The site on this fungal glutaredoxin poses a mixed chemical problem. Acidic and basic side chains sit among aromatic rings, at the ends of helices and along a loop. A binder has to cover the greasy patches while giving a partner to each polar group it takes out of water.

Target sequence: MSEETKKAIHEAVTSAPVVLFMKGTPEAPACGFSRATIQILGQQGVDPAKFAAYNVLEDPDLRTGIKEYSDWPTIPQLYVSSEFVGGCDIIMSMAQSGELAEVLEKANALVPEEEEPAKGESAKEEPTKEEKA

Starting antibody Fv: VH: EVQLVESGGGLVQPGGSLRLSCAASGFTITDARMHWVRQAPGKGLEWVASINSFFDKTSYADSVKGRFTISADTSKNTAYLQMNSLRAEDTAVYYCARSVIYDDSILFDYWGQGTLVTVSS VL: DIQMTQSPSSLSASVGDRVTITCRASQSIGNYLAWYQQKPGKAPKLLIYSASTLYSGVPSRFSGSRSGTDFTLTISSLQPEDFATYYCQQNYGSIPPKYTFGQGTKVEIK

Structure prediction before any mutation:
């Protein structure tokens, strides 16, 4: 893989507490595995401000490179705190066992339960959301 | 042409240490994952350790975890296996191999010639 | 960990025979399986990846197939250079990455 691709992978994996490499976008997933993974993250309460998604269909070098990086041959791929967590089947299993919630909570990636507040601070920092599509 | 050349094998007593080297040419080791795979005399292949040297990410078989350390020096295009607390069951030919992702698959496409490690009193 | 069980452990065959070797995975691994050939004193050589795709330069008499968790390597007409030991290897993703070989099948001249 090129030096440009290596740099892009490092920047992407460290770009947010929760990073998903997927086919399509969170609003329009391009395959069922990517769609299932986005749905699971939404159900777990991932804070949109702590989440970044990368559409590997737009970047073939990134698609190949991220598989080489993780030694995981499929998309989607989830990273939490810059560490590879798994693909769709692992994430589904972790959600069922409660392990995914623990990993996300340790990364401070969940929307606060008490809620609120937050709103108080203003709209200017509204999390980019989106999604739930 | 891709080549992998292992060195550093030899005779060592139980409890001893040994460091293996794998010099790579024809590709840059940061563009692949590097592996050690061993084969005890008359036995099958056993994967031992792997490294992604660009990100310094490693993994180990349970049989060696805590005793062996895989590493890389990217400036020398060389991977290493530091073997500590050696046991008789570690006696094997140690192969260096690379893997790449091709066609959405992981391929161990090039292997070195192997270096023999013998652990005996 | 995923275990790979090969059968038979050895077989005897004559030049021209059709040879079949099987490998069973302890769980679903999709098509993420490779086959290797190893001759005495030499490193393994990749024959097949993705269960059924021939690696570059491998003769067409070699083929692979999958049925569920059962994988088959077939040599349609055994040649003198095919007497060797054959290994399957799973390369289904894991975290951290781990790889598992079958115990090998030795193909000997009858």
């Amino acid at each position: 893989m090129s030096e440009e691709t290596k740099k892009a992978i490092h920047e992407a994996v460290t770009s947010a507490p929760v990073v998903l490499f997927m086919k399509g976008t969170p609003e329009a997933p391009a395959c069922g595995f990517s769609r299932a993974t986005i749905q699971i993250l939404g159900q777990q309460g991932v804070d949109p401000a702590k989440f970044a998604a990368y559409n590997v269909l737009e970047d073939p070098d990134l698609r190949t490179g991220i598989k080489e990086y993780s030694d995981w041959p499929t998309i989607p791929q989830l990273y939490v705190s810059s560490e590879f967590v798994g693909g769709c089947d692992i994430i589904m299993s972790m959600a069922q066992s409660g392990e995914l919630a623990e990993v996300l909570e340790k990364a401070n990636a969940l929307v606060p339960e008490e809620e609120e507040p937050a709103k108080g601070e203003s709209a200017k920092e509204e999390p980019t959301k989106e999604e739930k599509a | 042409e891709v080549q992998l050349v292992e060195s550093g094998g030899g005779l060592v007593q139980p409890g001893g240490s040994l460091r293996l080297s794998c010099a790579a040419s024809g590709f840059t080791i940061t563009d692949a994952r590097m592996h050690w795979v061993r084969q005890a005399p008359g036995k099958g292949l056993e994967w031992v350790a792997s490294i992604n040297s660009f990100f310094d990410k490693t993994s180990y078989a349970d049989s060696v975890k805590g005793r062996f350390t895989i590493s890389a020096d990217t400036s020398k295009n060389t991977a290493y296996l530091q073997m500590n607390s050696l046991r008789a069951e570690d006696t094997a030919v140690y192969y260096c191999a690379r893997s790449v992702i091709y066609d959405d698959s992981i391929l161990f496409d090039y292997w070195g010639q192997g270096t023999l490690v013998t652990v005996s009193s | 960990d995923i275990q790979m069980t090969q059968s038979p452990s050895s077989l005897s065959a004559s030049v021209g025979d059709r040879v079949t070797i099987t490998c069973r995975a302890s769980q679903s691994i999709g098509n993420y399986l490779a086959w290797y050939q190893q001759k005495p004193g030499k490193a393994p050589k990749l024959l097949i990846y993705s269960a059924s795709t021939l690696y570059s330069g491998v003769p067409s008499r070699f083929s692979g197939s999958r049925s569920g968790t059962d994988f088959t390597l077939t040599i349609s007409s055994l040649q003198p250079e095919d007497f060797a030991t054959y290994y399957c290897q799973q390369n289904y993703g894991s975290i951290p990455p781990k790889y598992t070989f079958g115990q090998g099948t030795k193909v000997e001249i009858k």

All structures and binding effects here are model predictions, and experiments might show otherwise. H: and L: mark the antibody's heavy and light chains, while unprefixed residues belong to the target. Numbering runs sequentially along each chain and follows no antibody scheme. Each trial edits the working design, the best one so far.

## Trial 1: H:Arg33Asn

In CDR-H1, H:Arg33 forms a salt bridge with Asp71 and hydrogen bonds to the backbone of Glu68 and Tyr69. With H:Arg33Asn, binding drops sharply, per the model. The variant cannot be placed reliably, but short, neutral asparagine presumably lacks the reach and charge for both jobs.

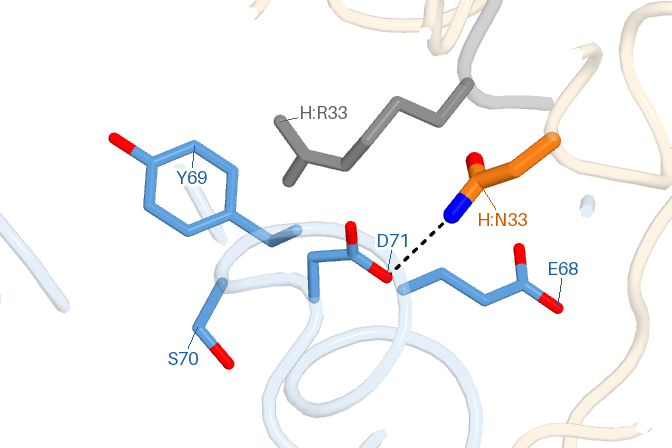
H:Arg33Asn near Glu68, Tyr69 and Asp71, with the old side chain gray, the new one orange and target residues blue. Dashes in these pictures mark polar contacts in a single prediction; the description keeps to bonds found in a majority of the models.

## Trial 2: H:Asn52Arg

H:Asn52, in CDR-H2, only grazes Glu68 and Tyr69. The H:Arg52 variant's predicted affinity sinks far below the working design's. No dependable pose emerges. A positive charge near Glu68 sounds attractive, but arginine may be too large for the space.

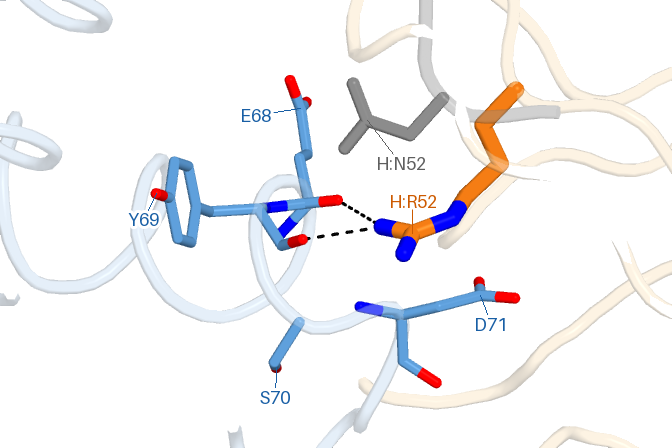
H:Asn52Arg beside Glu68 and Tyr69.

## Trial 3: H:Asp31Val/H:Phe55Trp

H:Asp31 hydrogen bonds to the backbone of Met1, and H:Phe55 rests against Ile9, His10 and Tyr69. Honestly, the double mutant looks like a big step backward in the model. Its placement is uncertain. Valine cannot make that side-chain hydrogen bond and tryptophan may crowd the helices, so either could be responsible.

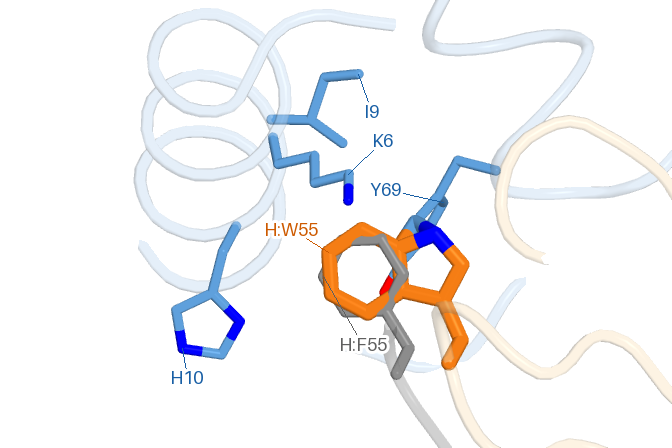
H:Phe55Trp with Lys6, Ile9, His10 and Tyr69.

## Trial 4: H:Ile106Leu

H:Ile106, in CDR-H3, lies against Asp71. Predicted binding with H:Ile106Leu worsens, and the model settles on no trustworthy pose. Leucine is the same size but branches farther from the backbone, which suggests that shape matters here.

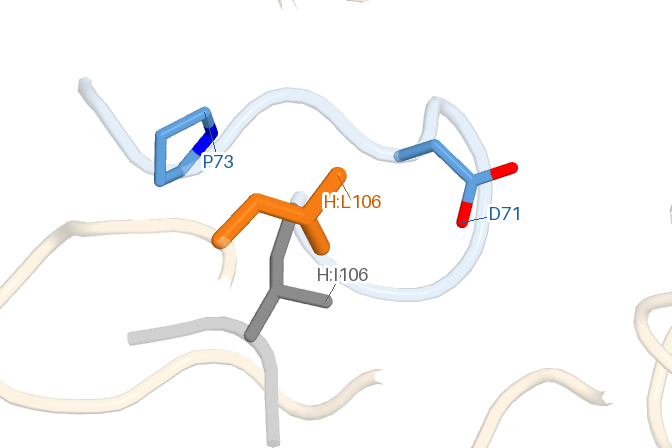
H:Ile106Leu near Asp71 and Pro73.

## Trial 5: H:Ile101Glu

H:Ile101, also in CDR-H3, leans on Lys67 and Glu68. The glutamate variant, set against the working design, is a much weaker predicted binder. Its pose is unresolved. Glutamate could in principle pair with Lys67, but it probably sacrifices nonpolar contact and repels Glu68.

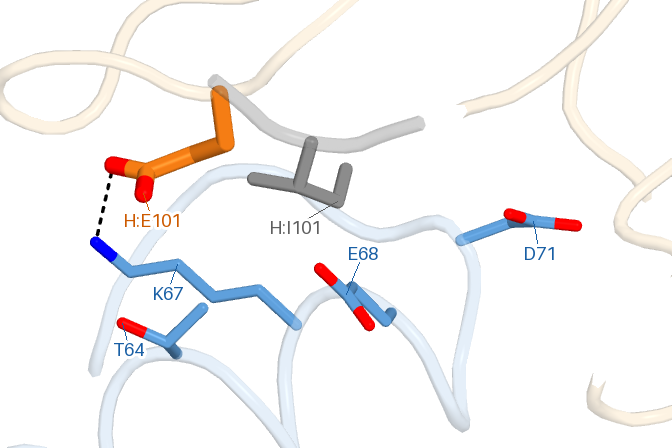
H:Ile101Glu with Lys67, Glu68 and Asp71.

## Trial 6: L:Ile95Pro

In CDR-L3, L:Ile95 touches Trp72, Phe84 and Val85. With proline here, modelled binding rises, and the edit joins the working design.

L:Pro95 meets Phe84, Val85 and Ile90. L:Tyr92 picks up Trp72 while losing its hydrogen bond to Asp89, and H:Phe55 gains Lys6. Proline restricts the backbone, so it may hold the loop in a shape that suits this hydrophobic patch.

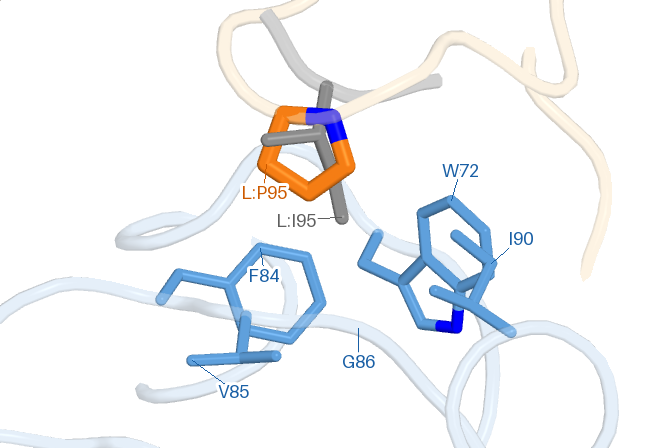
L:Ile95Pro among Trp72, Phe84, Val85 and Ile90.

## Trial 7: L:Ser94Tyr/L:Pro97Arg

L:Ser94 has no lasting target contact, and L:Pro97 sits against Asp71. The variant's computed affinity climbs above the working design's, so both edits carry forward.

L:Tyr94 hydrogen bonds to the Ser70 backbone and covers Ser70, Asp71, Trp72 and Phe84, although L:Pro95 lets go of Phe84. L:Arg97 adds a second salt bridge to Asp71 and a hydrogen bond to its backbone. A ring for the aromatic patch and a cation for the acid both make chemical sense, but their shares cannot be separated.

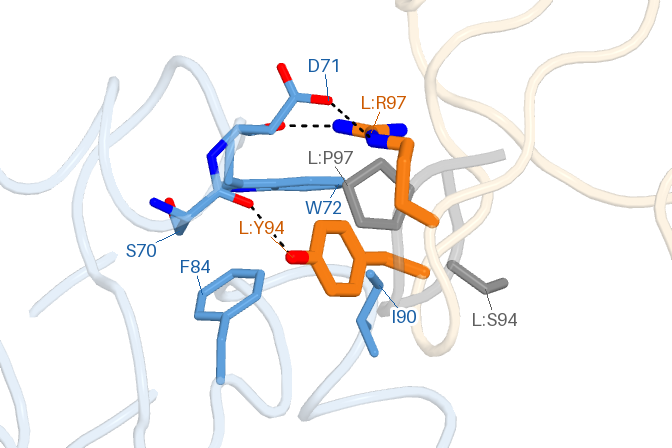
L:Ser94Tyr/L:Pro97Arg around Ser70, Asp71, Trp72 and Phe84.

## Trial 8: H:Ile106Leu/L:Tyr99Phe

H:Ile106 now touches both Asp71 and Pro73, while L:Tyr99 hydrogen bonds to Asp71. In the prediction, this mutant looks like a major setback.

Neither new residue keeps a steady contact, and the antibody shifts, pulling H:Ile101 off Lys67 and Pro73. Leucine was already unfavorable alone, and removing the tyrosine hydroxyl plausibly adds to the cost by depriving Asp71 of a partner.

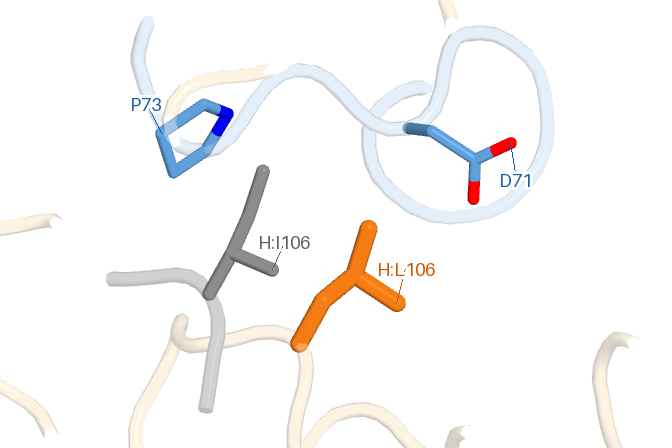
H:Ile106Leu next to Asp71 and Pro73.

## Trial 9: H:Asp104Asn/H:Ser105Leu

H:Asp104 forms a salt bridge with Lys67 and contacts Thr74, and H:Ser105 just brushes Pro73. Binding with these edits is expected to worsen.

H:Asn104 makes only a neutral hydrogen bond to Lys67, H:Leu105 gains nothing on Pro73, and L:Tyr94 loses Trp72. The missing charge pair is a likely cause, though leucine may contribute.

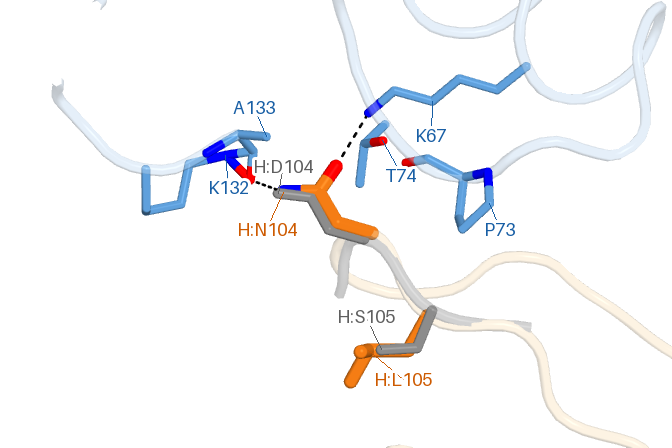
H:Asp104Asn/H:Ser105Leu with Lys67, Pro73 and Thr74.

## Trial 10: H:Arg33Tyr/H:Phe54Thr

H:Arg33 holds Asp71 and the Glu68 backbone. H:Phe54 touches Met1 and Lys6, with a backbone hydrogen bond to the latter. Compared with the working design, the variant is a far weaker binder in the model.

H:Tyr33 hydrogen bonds to the backbone of Glu68 and Tyr69 and still touches Asp71, but the salt bridge is gone. H:Thr54 retains only contact with Lys6. Reach without charge may be insufficient at H:33, although the lost ring at H:54 could matter too.

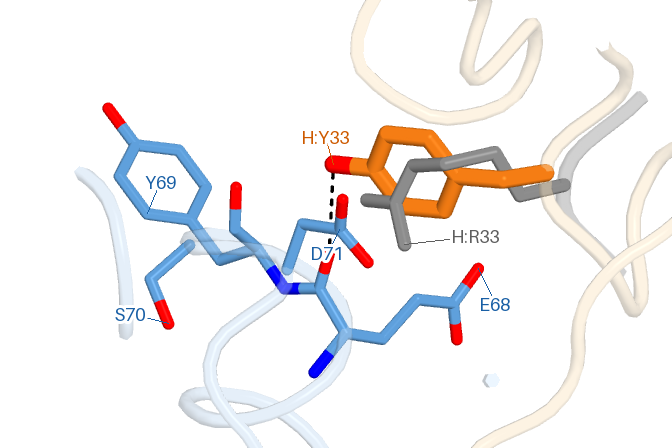
H:Arg33Tyr near Glu68, Tyr69 and Asp71.

## Trial 11: H:Ser105Ala/L:Tyr32Met

H:Ser105 skims Pro73. L:Tyr32, in CDR-L1, lies against Trp72 and Pro73 and hydrogen bonds to Thr74. With this pair, binding goes up, per the model, and both edits enter the working design.

H:Ala105 remains peripheral. L:Met32 keeps Trp72 and Pro73 without the hydrogen bond, and H:Ile101 gains Asp71. Flexible methionine might fit the two rings more comfortably, but the contacts do not clearly explain the gain or assign it to either edit.

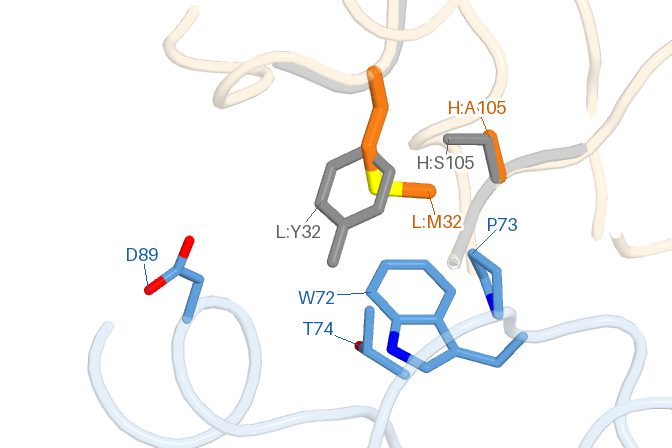
L:Tyr32Met/H:Ser105Ala with Trp72, Pro73 and Thr74.

## Trial 12: L:Met32Tyr/L:Tyr94Asp

L:Met32 touches Trp72 and Pro73, while L:Tyr94 spans Ser70, Trp72 and Phe84. The variant's predicted affinity falls well below the working design's.

The restored L:Tyr32 contacts the same two rings. L:Asp94, however, merely grazes Ile90, and the bond to the Ser70 backbone disappears. Putting an acid beside aromatic rings and Asp71 seems the larger problem, though the edits are not tested separately.

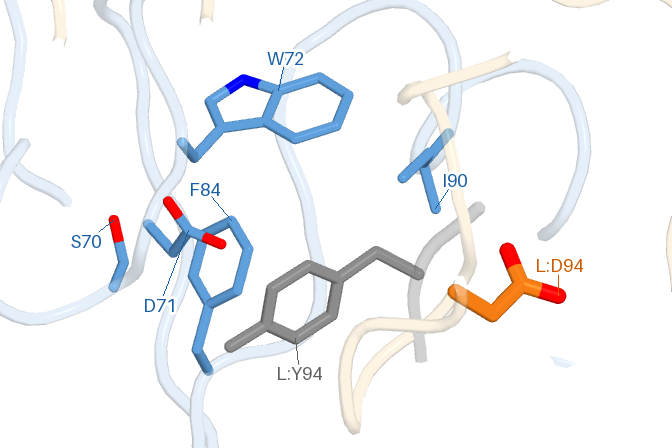
L:Tyr94Asp with Ser70, Asp71, Trp72, Phe84 and Ile90.

## Trial 13: H:Ile106Phe/L:Met32His

H:Ile106 contacts Asp71 and Pro73, and L:Met32 contacts Trp72 and Pro73. As modelled, the mutant looks like a long step backward.

H:Phe106 adds Trp72, but the more polar L:His32 loses it. H:Asp104 also leaves Thr74, and L:Tyr94 no longer rests on Ser70. The bulkier ring at H:106 may displace its neighbors, or histidine may suit this surface poorly.

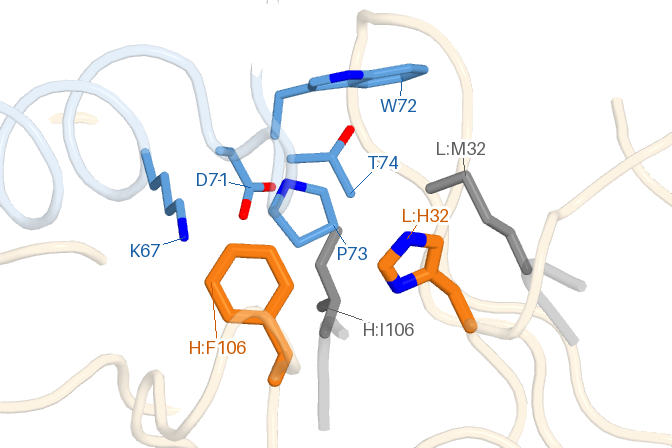
H:Ile106Phe/L:Met32His around Asp71, Trp72, Pro73 and Thr74.

## Trial 14: H:Arg33Ala/H:Ala105His

H:Arg33 still links Asp71 and the Glu68 backbone, and H:Ala105 sits at the fringe of Pro73. Computed binding with these edits worsens greatly.

H:Ala33 makes no stable contact, and H:His105 stays marginal. H:Ile101 and H:Ile106 both lose Asp71, and H:Asp104 loses Thr74. The arginine may help seat CDR-H3 as well, although histidine could share the blame.

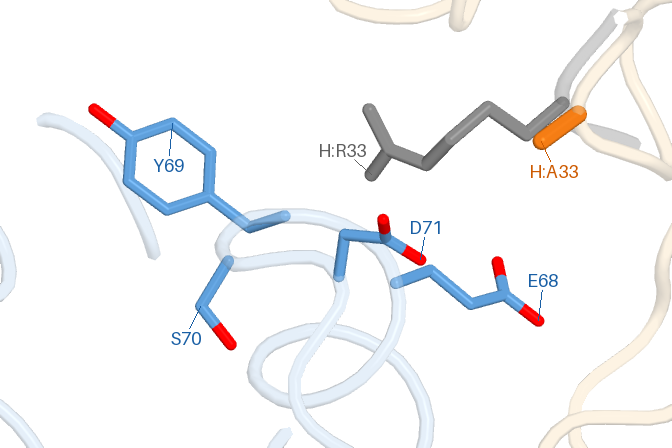
H:Arg33Ala near Glu68, Tyr69 and Asp71.

## What this target wants

The best design comes from trial 11 and carries H:Ser105Ala/L:Tyr32Met/L:Ser94Tyr/L:Ile95Pro/L:Pro97Arg. It is predicted to bind far better than the start, with a confidently modelled interface.

Final sequence: VH: EVQLVESGGGLVQPGGSLRLSCAASGFTITDARMHWVRQAPGKGLEWVASINSFFDKTSYADSVKGRFTISADTSKNTAYLQMNSLRAEDTAVYYCARSVIYDDAILFDYWGQGTLVTVSS VL: DIQMTQSPSSLSASVGDRVTITCRASQSIGNMLAWYQQKPGKAPKLLIYSASTLYSGVPSRFSGSRSGTDFTLTISSLQPEDFATYYCQQNYGYPPRKYTFGQGTKVEIK

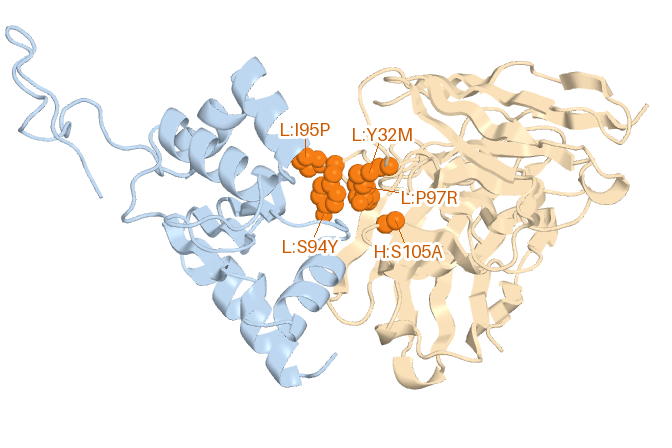
The final complex, with the target pale blue, the binder pale orange and side chains that differ from the start as orange spheres.

The predictions favor surrounding Asp71 with positive charges and hydrogen bond donors: arginines at H:33 and L:97, and tyrosine at L:99. Lys67 takes the opposite charge, from H:Asp104.

Around that polar center, they favor well-fitted nonpolar side chains. Isoleucines at H:101 and H:106 and methionine at L:32 surround Pro73. Tyrosines at L:92 and L:94 meet Trp72, with proline at L:95 probably shaping their loop. Phenylalanines at H:54 and H:55 cover the target's N-terminal end.

The modelled results argue against removing the charge at H:33 or H:104, placing acids at H:101 or L:94, reshaping H:Ile106, or adding bulk at H:52 or H:105. Several of these lessons rest on paired edits, so the firmest advice is to keep H:Arg33, H:Asn52, H:Ile101 and H:Ile106, and to use proline at L:95.